# Side-chain swaps in a nanobody against a bacterial Clan AA aspartic protease

The target is a bacterial Clan AA aspartic protease.

Target sequence: MISGSVRNREAIIEIEVSAPGQPPQQVAAVIDTGYNGYLTLPGQLVTALRLPFVGHRRGTLADGSVTRLDVYLATVPWHGHPKEVLISQAAGAPLIGMSLLDGSRMTVDVVDGGDVTIDELP

Starting nanobody, numbered sequentially along the chain: QVQLVESGGGLVQAGGSLRLSCGASGTSISSLSMGWYRQASGKQRELVASIYPDGDTEYADSVKGRFTISRDNAKNTVYLQMNSLKPEDTAVYYCKALDVDGDDMRTYWGQGTQVTVSS

Folding the sequences together gives this model.
């Protein structure tokens, strides 16, 4: 069972993020069901964790132009097992998206200090 | 259909060398992350070496300095050069490909090749 709490109207859990040959680091991440990827991390953390580059995706800038956004690979313990996850670089707090939540039941008591729990679906 | 086929396994004396090959079909490996994993009898599958699209490599601590991963995009093949082999290296070795397309991730595995290192 993965658990966390609501703070400042955000559902927050602590996850361990690692790359091969590096010690894992604990990361506080906000659950964002509007994000369909796995996990975003700010560039400073991508660099500090030495996450390997594994591909790219298209991004659209505010002026409508298309750019290439780099995608990285990390391992996160998830439901008791190491899980490979794709990392998109984004400013701000790390975000957990629907691709990481896939196969889970999430329960959130939406009050300050409320419980967040994530259980594996059968 | 994507297929990975390992070859080059066999029986070798401690201190010897082997070179494993992983031929890919149904996709190009040029933009993929490729890796070698191994599974000894009764143990979980573990990473041995990875090579990423930018050419960066990573190795398990137990094989650093002895094993080298490389790729030949023209032959669509990934190699694992294994030197100074030890009995502890005995395992089935699997080739893995990771195909990343935006937010989608697809993993492919080969069927494995046995490496046995005798003392």
């Amino acid at each position: 069972m993965i658990s966390g709490s609501v703070r400042n109207r955000e559902a927050i859990i602590e996850i361990e993020v690692s790359a091969p040959g590096q010690p894992p680091q604990q990361v506080a991440a906000v659950i964002d069901t509007g994000y369909n990827g796995y996990l975003t991390l700010p560039g400073q953390l991508v660099t500090a964790l030495r996450l390997p580059f594994v591909g790219h995706r298209r991004g659209t800038l505010a002026d409508g132009s298309v750019t290439r956004l780099d995608v990285y690979l990390a391992t996160v313990p998830w439901h008791g097992h190491p899980k490979e996850v794709l990392i998109s670089q984004a400013a701000g707090a790390p975000l957990i998206g629907m691709s990481l939540l896939d196969g889970s039941r999430m329960t959130v008591d939406v009050v300050d200090g409320g419980d967040v729990t994530i259980d594996e679906l059968p | 259909q994507v297929q990975l086929v390992e070859s080059g396994g066999g029986l070798v004396q401690a201190g010897g060398s082997l070179r494993l090959s992983c031929g890919a079909s149904g996709t190009s490996i040029s933009s993929l992350s490729m890796g070698w994993y191994r599974q000894a009898s009764g143990k979980q599958r573990e990473l041995v070496a990875s090579i990423y699209p930018d050419g960066d490599t990573e190795y398990a601590d137990s094989v650093k300095g002895r094993f080298t991963i490389s790729r030949d995009n023209a032959k669509n093949t990934v190699y694992l050069q294994m030197n100074s082999l030890k009995p502890e290296d005995t395992a089935v070795y699997y080739c893995k490909a990771l195909d990343v397309d935006g937010d989608d991730m697809r993993t492919y595995w080969g069927q494995g090749t046995q490496v046995t290192v005798s003392s």

All structures and binding effects here are computed, and none has been tested experimentally.

Trial 1. The binder swaps are Tyr52 to Ala in CDR2 and Leu98 to Ala in CDR3. The tyrosine rests on target Pro52 and Val54, the leucine on target Leu73. In simulations, the variant is predicted to bind far less favorably than its parent, the starting design, which is kept. No reliable pose emerges, probably because trimming both side chains removes too much hydrophobic contact.

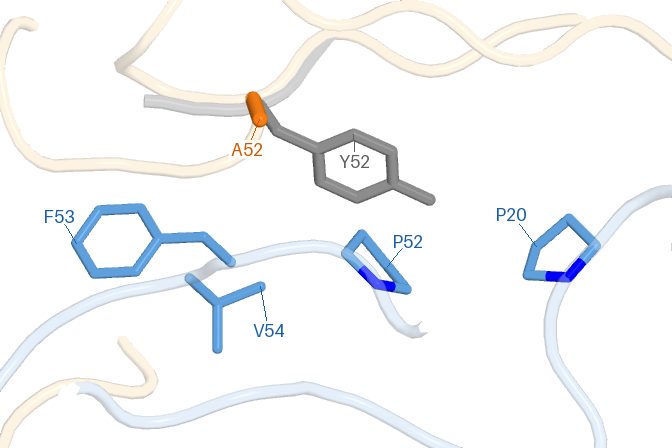
Tyr52 to Ala, overlaid on the parent's pose near target Pro52 and Val54, with the old side chain gray, the new one orange and target residues blue. Only one of the repeated predictions is pictured each time, with dashes for its possible hydrogen bonds; a bond that most other predictions lack is treated as absent in the text.

Trial 2. Binder Glu58 to Tyr (CDR2) comes with Met105 to Lys (CDR3). The glutamate grazes target Pro20 and Arg50, while the methionine lies against target Glu84 and Leu86. Predicted binding improves, and this variant becomes the parent. Tyr58 settles on target Pro20 and Gly21. Lys105 keeps the methionine's packing and hydrogen-bonds to the backbone of target Glu84. Either swap could help: rings fit well against proline, and lysine offers a greasy stem with a polar tip.

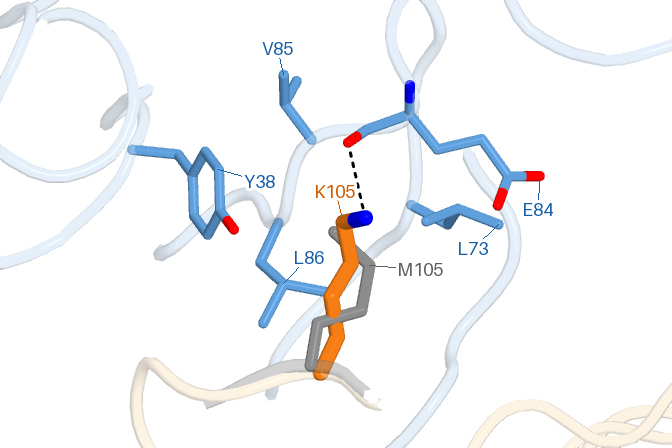
Met105 to Lys beside target Glu84, Val85 and Leu86.

Trial 3. The binder swaps are Asp54 to Tyr (CDR2) and Asp103 to Ser (CDR3). Asp54 touches target Phe53; Asp103 touches target Gly37 and forms a salt bridge with target Arg57. The variant is expected to perform worse than the parent, which stays. Tyr54 adds a hydrogen bond to target His56, but Ser103 hardly reaches the surface. Losing the charge pair with nothing in its place may outweigh that gain.

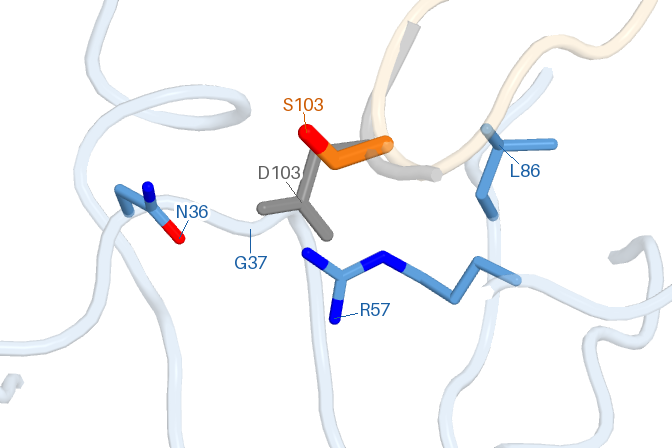
Asp103 to Ser near target Gly37 and Arg57.

Trial 4. In CDR3, binder Lys96 to Arg accompanies Gly102 to Lys. Lys96 forms a salt bridge with target Glu84, and Gly102 skims the surface around target Arg57. The modelled variant binds far less favorably and is dropped. Arg96 preserves the bridge, but the pose shifts and binder Tyr58 and Lys105 lose some packing. Arginine's bulk, or a new positive charge near target Arg57, could be responsible.

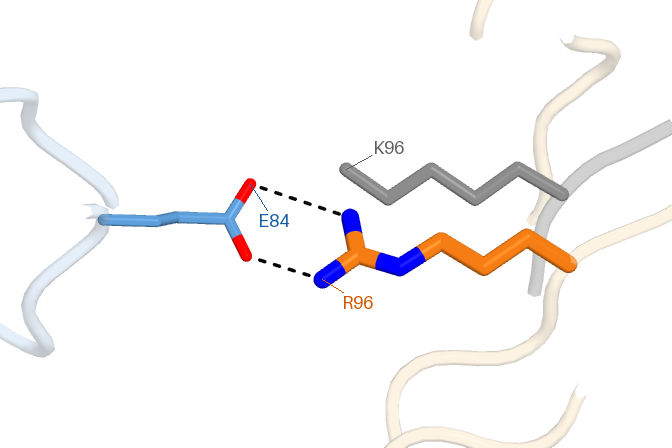
Lys96 to Arg beside target Glu84.

Trial 5. The binder swaps are Ser28 to Thr (CDR1) and Tyr58 to Phe. The serine has no steady contact; the tyrosine covers target Pro20 and Gly21. Predicted binding holds, and the parent is retained. Phe58 covers the same residues while Thr28 stays off the target, suggesting that the hydroxyl at 58 is dispensable.

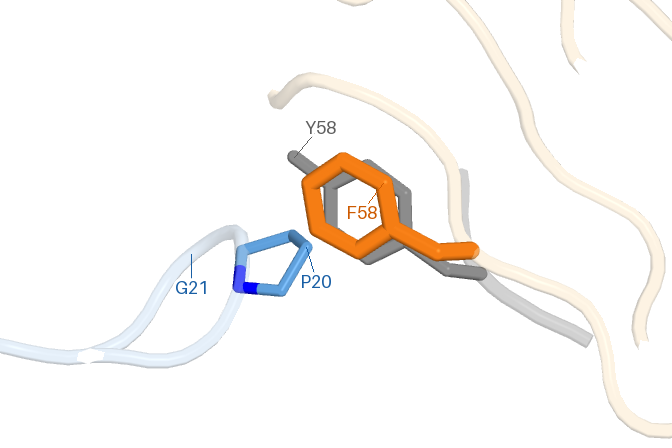
Tyr58 to Phe beside target Pro20 and Gly21.

Trial 6. Binder Asp54 to Asn comes with Thr107 to Phe (CDR3). The aspartate lies on target Phe53, and the threonine brushes target Glu84. Against the target, the variant is predicted to perform far worse, so the parent stands. Asn54 keeps its contact. Phe107 presses on target Glu84, while binder Lys105 loses its packing there and binder Val100 leaves target Val71. The ring may crowd its neighbors, though the lost charge at 54 could also matter.

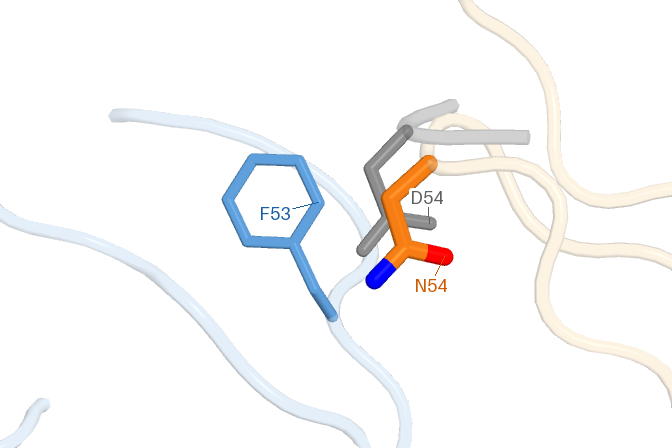
Asp54 to Asn beside target Phe53.

Trial 7. The binder swaps are Ser33 to Asp (CDR1) and Tyr52 to Arg. The serine lightly touches target Phe53 and Val54; the tyrosine rests on target Pro52 and Val54. The variant is computed to bind far less favorably and is discarded. It finds no dependable pose, plausibly because this nonpolar patch cannot compensate charged groups for the water they shed.

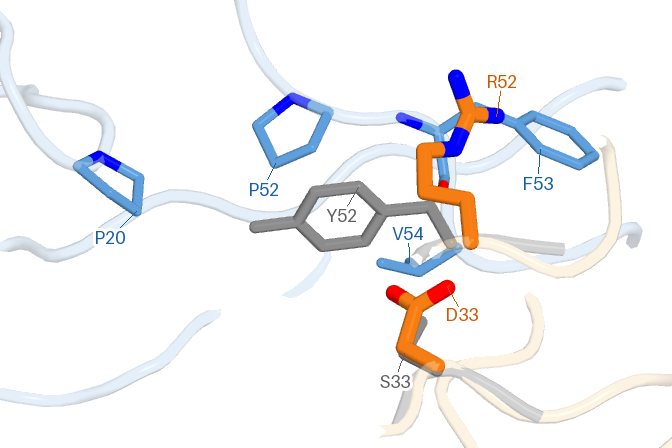
Tyr52 to Arg and Ser33 to Asp, overlaid on the parent's pose near target Pro52, Phe53 and Val54.

Trial 8. Binder Asp54 to Glu accompanies Tyr58 to Gly. The old residues touch target Phe53 and target Pro20 and Gly21, respectively. Computed binding worsens sharply, leaving the parent in place. Glu54 still meets the phenylalanine, but Gly58 has no lasting contact. The missing ring is the likelier cause, although the swaps are not tested separately.

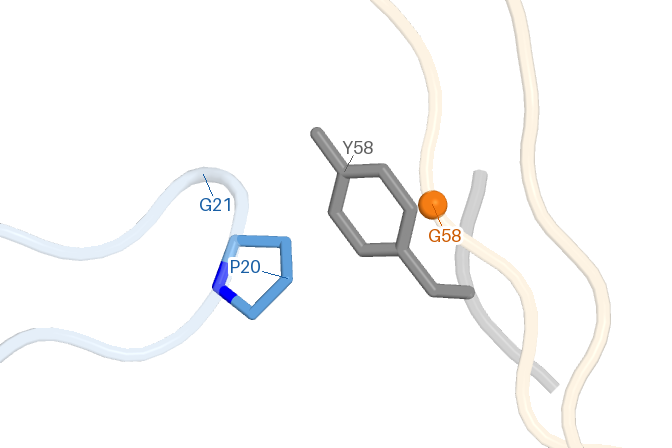
Tyr58 to Gly near target Pro20 and Gly21.

Trial 9. The binder swaps are Ile29 to Val (CDR1) and Asp103 to Tyr. The isoleucine makes no steady contact; the aspartate touches target Gly37 and pairs with target Arg57. The variant is predicted to outperform the parent and replaces it. Tyr103 spreads across target Tyr35, Asn36, Gly37 and Arg57, hydrogen-bonding to the arginine, and binder Ser33 now sits against target Val54. Val29 remains off the target, so broad aromatic contact probably more than repays the lost salt bridge.

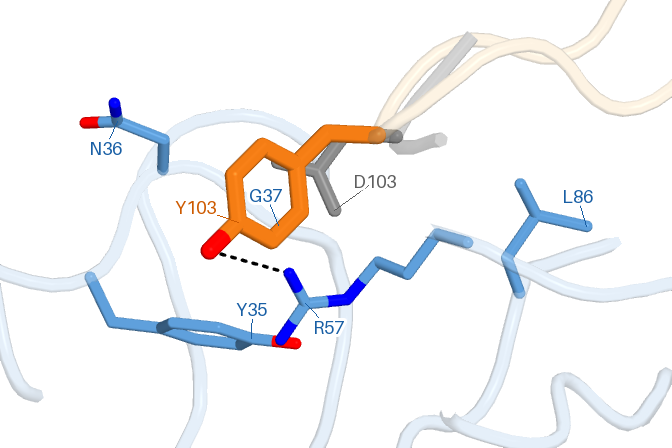
Asp103 to Tyr among target Tyr35, Asn36, Gly37 and Arg57.

Trial 10. Binder Ser31 to Leu (CDR1) comes with Tyr103 to Arg. The serine has no regular partner, while the tyrosine spans target Tyr35 to Gly37 and bonds to target Arg57. The variant is expected to bind far less favorably and is set aside. Leu31 gains no contact. Arg103 hydrogen-bonds to target Asn36 but leaves target Tyr35 and brings positive charge close to target Arg57, where repulsion is likely.

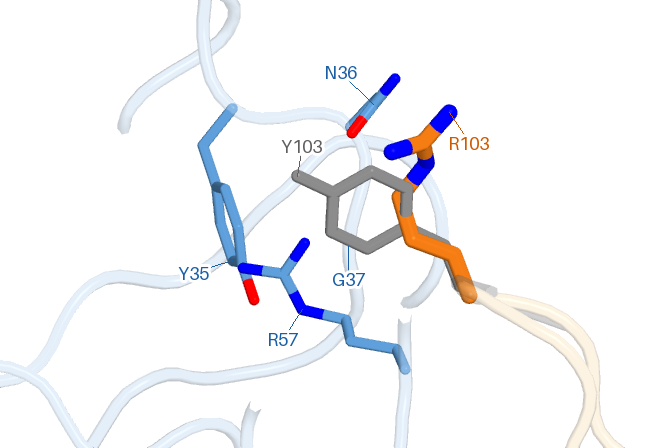
Tyr103 to Arg near target Asn36, Gly37 and Arg57.

Trial 11. The binder swaps are Tyr58 to Phe and Lys105 to Pro. The tyrosine covers target Pro20 and Gly21; the lysine touches target Tyr38, Glu84 and Leu86 and bonds to the glutamate's backbone. Predicted binding falls steeply, and the parent stays. Pro105 loses target Glu84, and binder Tyr103 loses target Tyr35 and Arg57. Since Phe58 keeps its contacts and was tolerated in trial 5, proline is the probable culprit, perhaps by distorting CDR3.

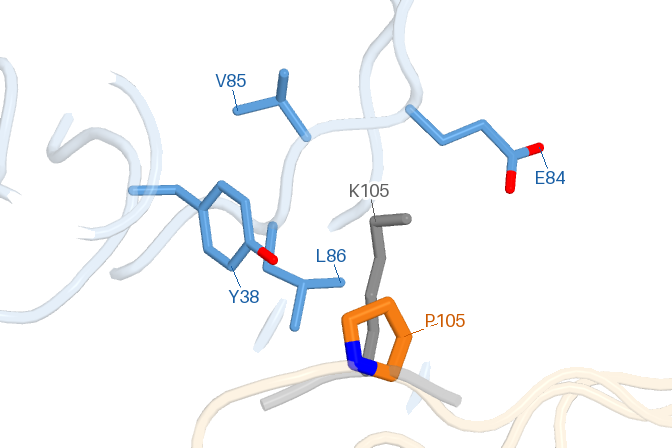
Lys105 to Pro near target Tyr38, Glu84 and Leu86.

Trial 12. Binder Pro53 to Met (CDR2) accompanies Lys96 to Tyr. The proline sits on target Phe53 and Val54, and the lysine pairs with target Glu84. The variant is expected to perform far worse and is not kept. Met53 additionally reaches target Gly55, but Tyr96 holds no contact. Binder Lys105 takes over the salt bridge, giving up its backbone bond and target Tyr38. Both that rearrangement and the loss of proline's rigidity may be costly.

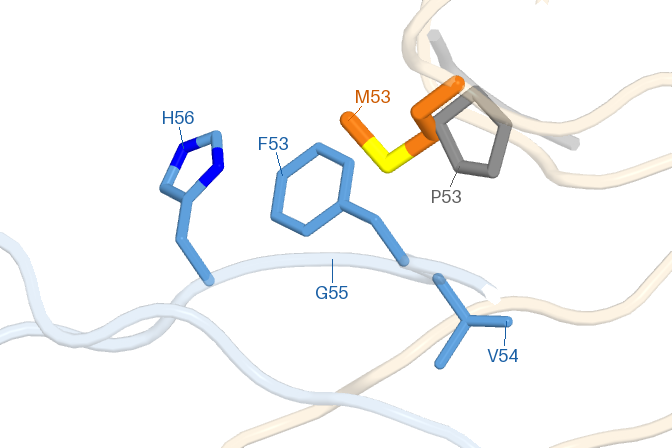
Pro53 to Met beside target Phe53, Val54 and Gly55.

Trial 13. The binder swaps are Tyr52 to Ser and Gly102 to Glu. The tyrosine rests on target Pro52 and Val54; the glycine just grazes target Arg57. In simulations, the variant is predicted to bind about as favorably as the parent, which is retained. The pose shifts: Ser52 meets target Phe53 and Val54, Glu102 has no steady partner, and binder Pro53 and Asp54 lose their packing. New framework contacts may compensate, with binder Tyr37 hydrogen-bonding to target Glu84 and binder Leu47 touching target Pro52.

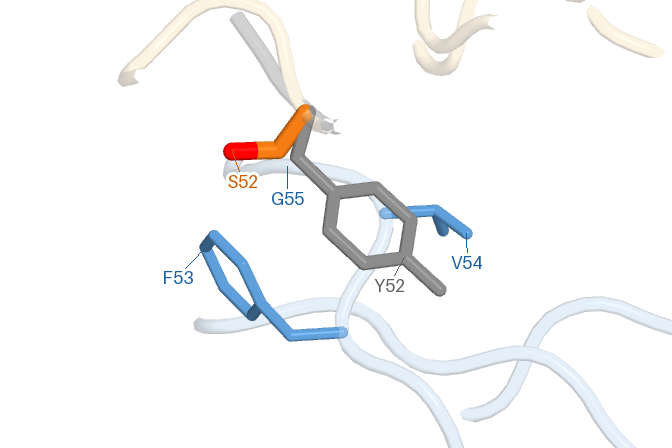
Tyr52 to Ser near target Phe53 and Val54, with the parent laid onto the new pose.

Trial 14. Binder Tyr52 to His comes with Tyr58 to Leu. The first ring touches target Pro52 and Val54, the second target Pro20 and Gly21. Modelled binding worsens, so the parent remains. His52 keeps only target Pro52, Leu58 trades target Gly21 for Pro52, and binder Lys105 loses its backbone bond. The smaller side chains seem to cover this surface less well.

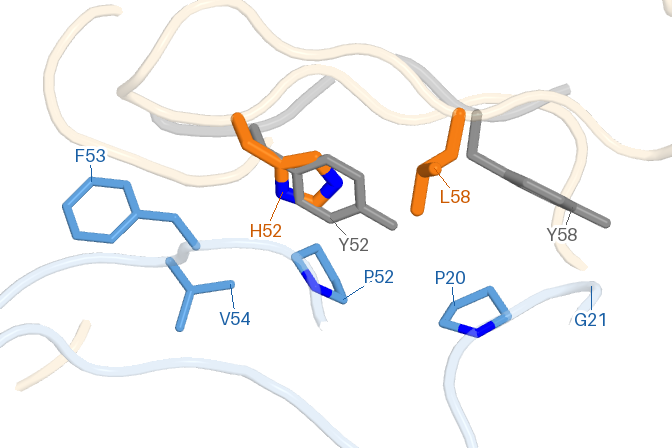
Tyr52 to His and Tyr58 to Leu near target Pro20, Gly21, Pro52 and Val54.

Trial 15. The binder swaps are Ser33 to Ile and Pro53 to Leu. Both old residues touch target Val54, and the proline also meets target Phe53. Against the target, the variant is predicted to perform far worse and is dropped. The new residues keep those partners, but binder Leu98 and Val100 lose target Val54 and Val71, respectively. Extra bulk may nudge CDR3 away.

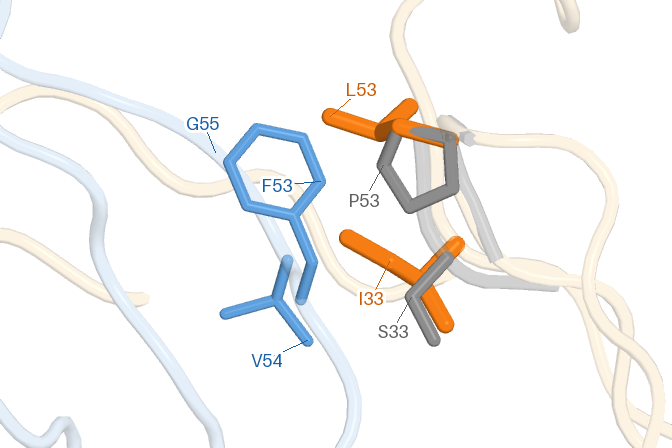
Pro53 to Leu and Ser33 to Ile beside target Phe53 and Val54.

Trial 16. Binder Ser31 to Thr accompanies Asp99 to Glu (CDR3). Neither old residue contacts the target steadily. The variant is predicted to bind more favorably and becomes the parent. Thr31 only brushes target Val54, Glu99 has no steady partner, and binder Lys105 loses its backbone bond, so the contacts do not explain the gain.

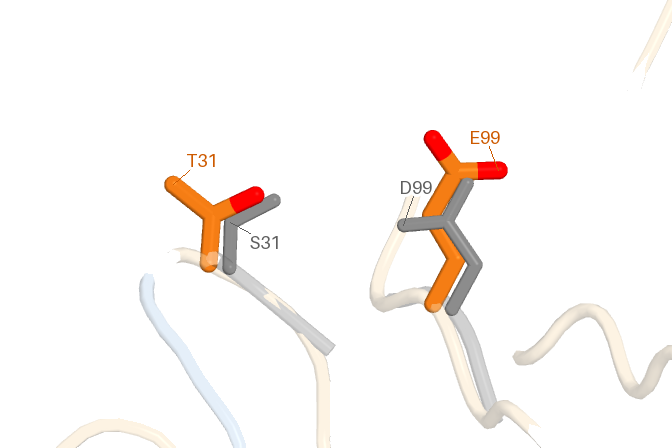
Ser31 to Thr and Asp99 to Glu, with no target residue close enough to draw.

The best design is the trial 16 variant, carrying Val29, Thr31, Tyr58, Glu99, Tyr103 and Lys105. Its interface is modelled with confidence, and its predicted binding is far better than the starting design's.

Final sequence: QVQLVESGGGLVQAGGSLRLSCGASGTSVSTLSMGWYRQASGKQRELVASIYPDGDTYYADSVKGRFTISRDNAKNTVYLQMNSLKPEDTAVYYCKALEVDGYDKRTYWGQGTQVTVSS

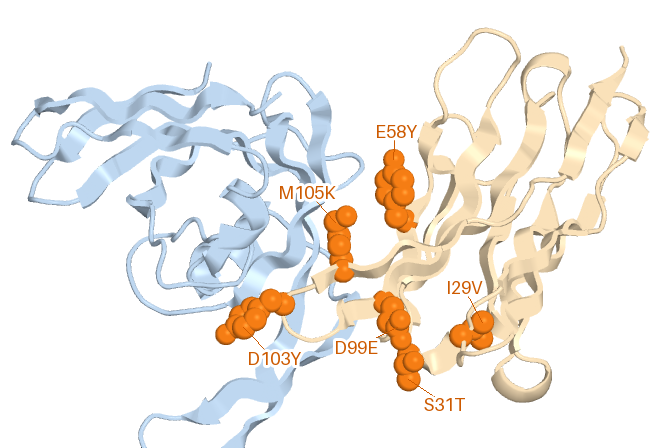
The final complex, with the target pale blue, the binder pale orange and side chains that differ from the start as orange spheres.

For this target, the predictions favor nonpolar packing with a few well-placed polar groups. Binder Tyr52, Pro53 and Asp54 cover target Pro52 to Val54, with a small residue at 33 alongside; serine at 52 is tolerated only in a shifted pose. Binder Leu98 and Val100 supply aliphatic contact to target Val54, Val71, Leu73 and Leu86. Binder position 58 suits an aromatic ring over target Pro20 and Gly21, and 103 suits tyrosine between target Tyr35 and Arg57. At target Glu84, the models favor binder Lys96 for the salt bridge and Lys105 for packing.

Because swaps come in pairs, the cautions are inferences. The predictions argue against positive charge near target Arg57, charges at binder 33 and 52, extra bulk at binder 33, 53 and 107, removing the ring at 58, and proline at 105.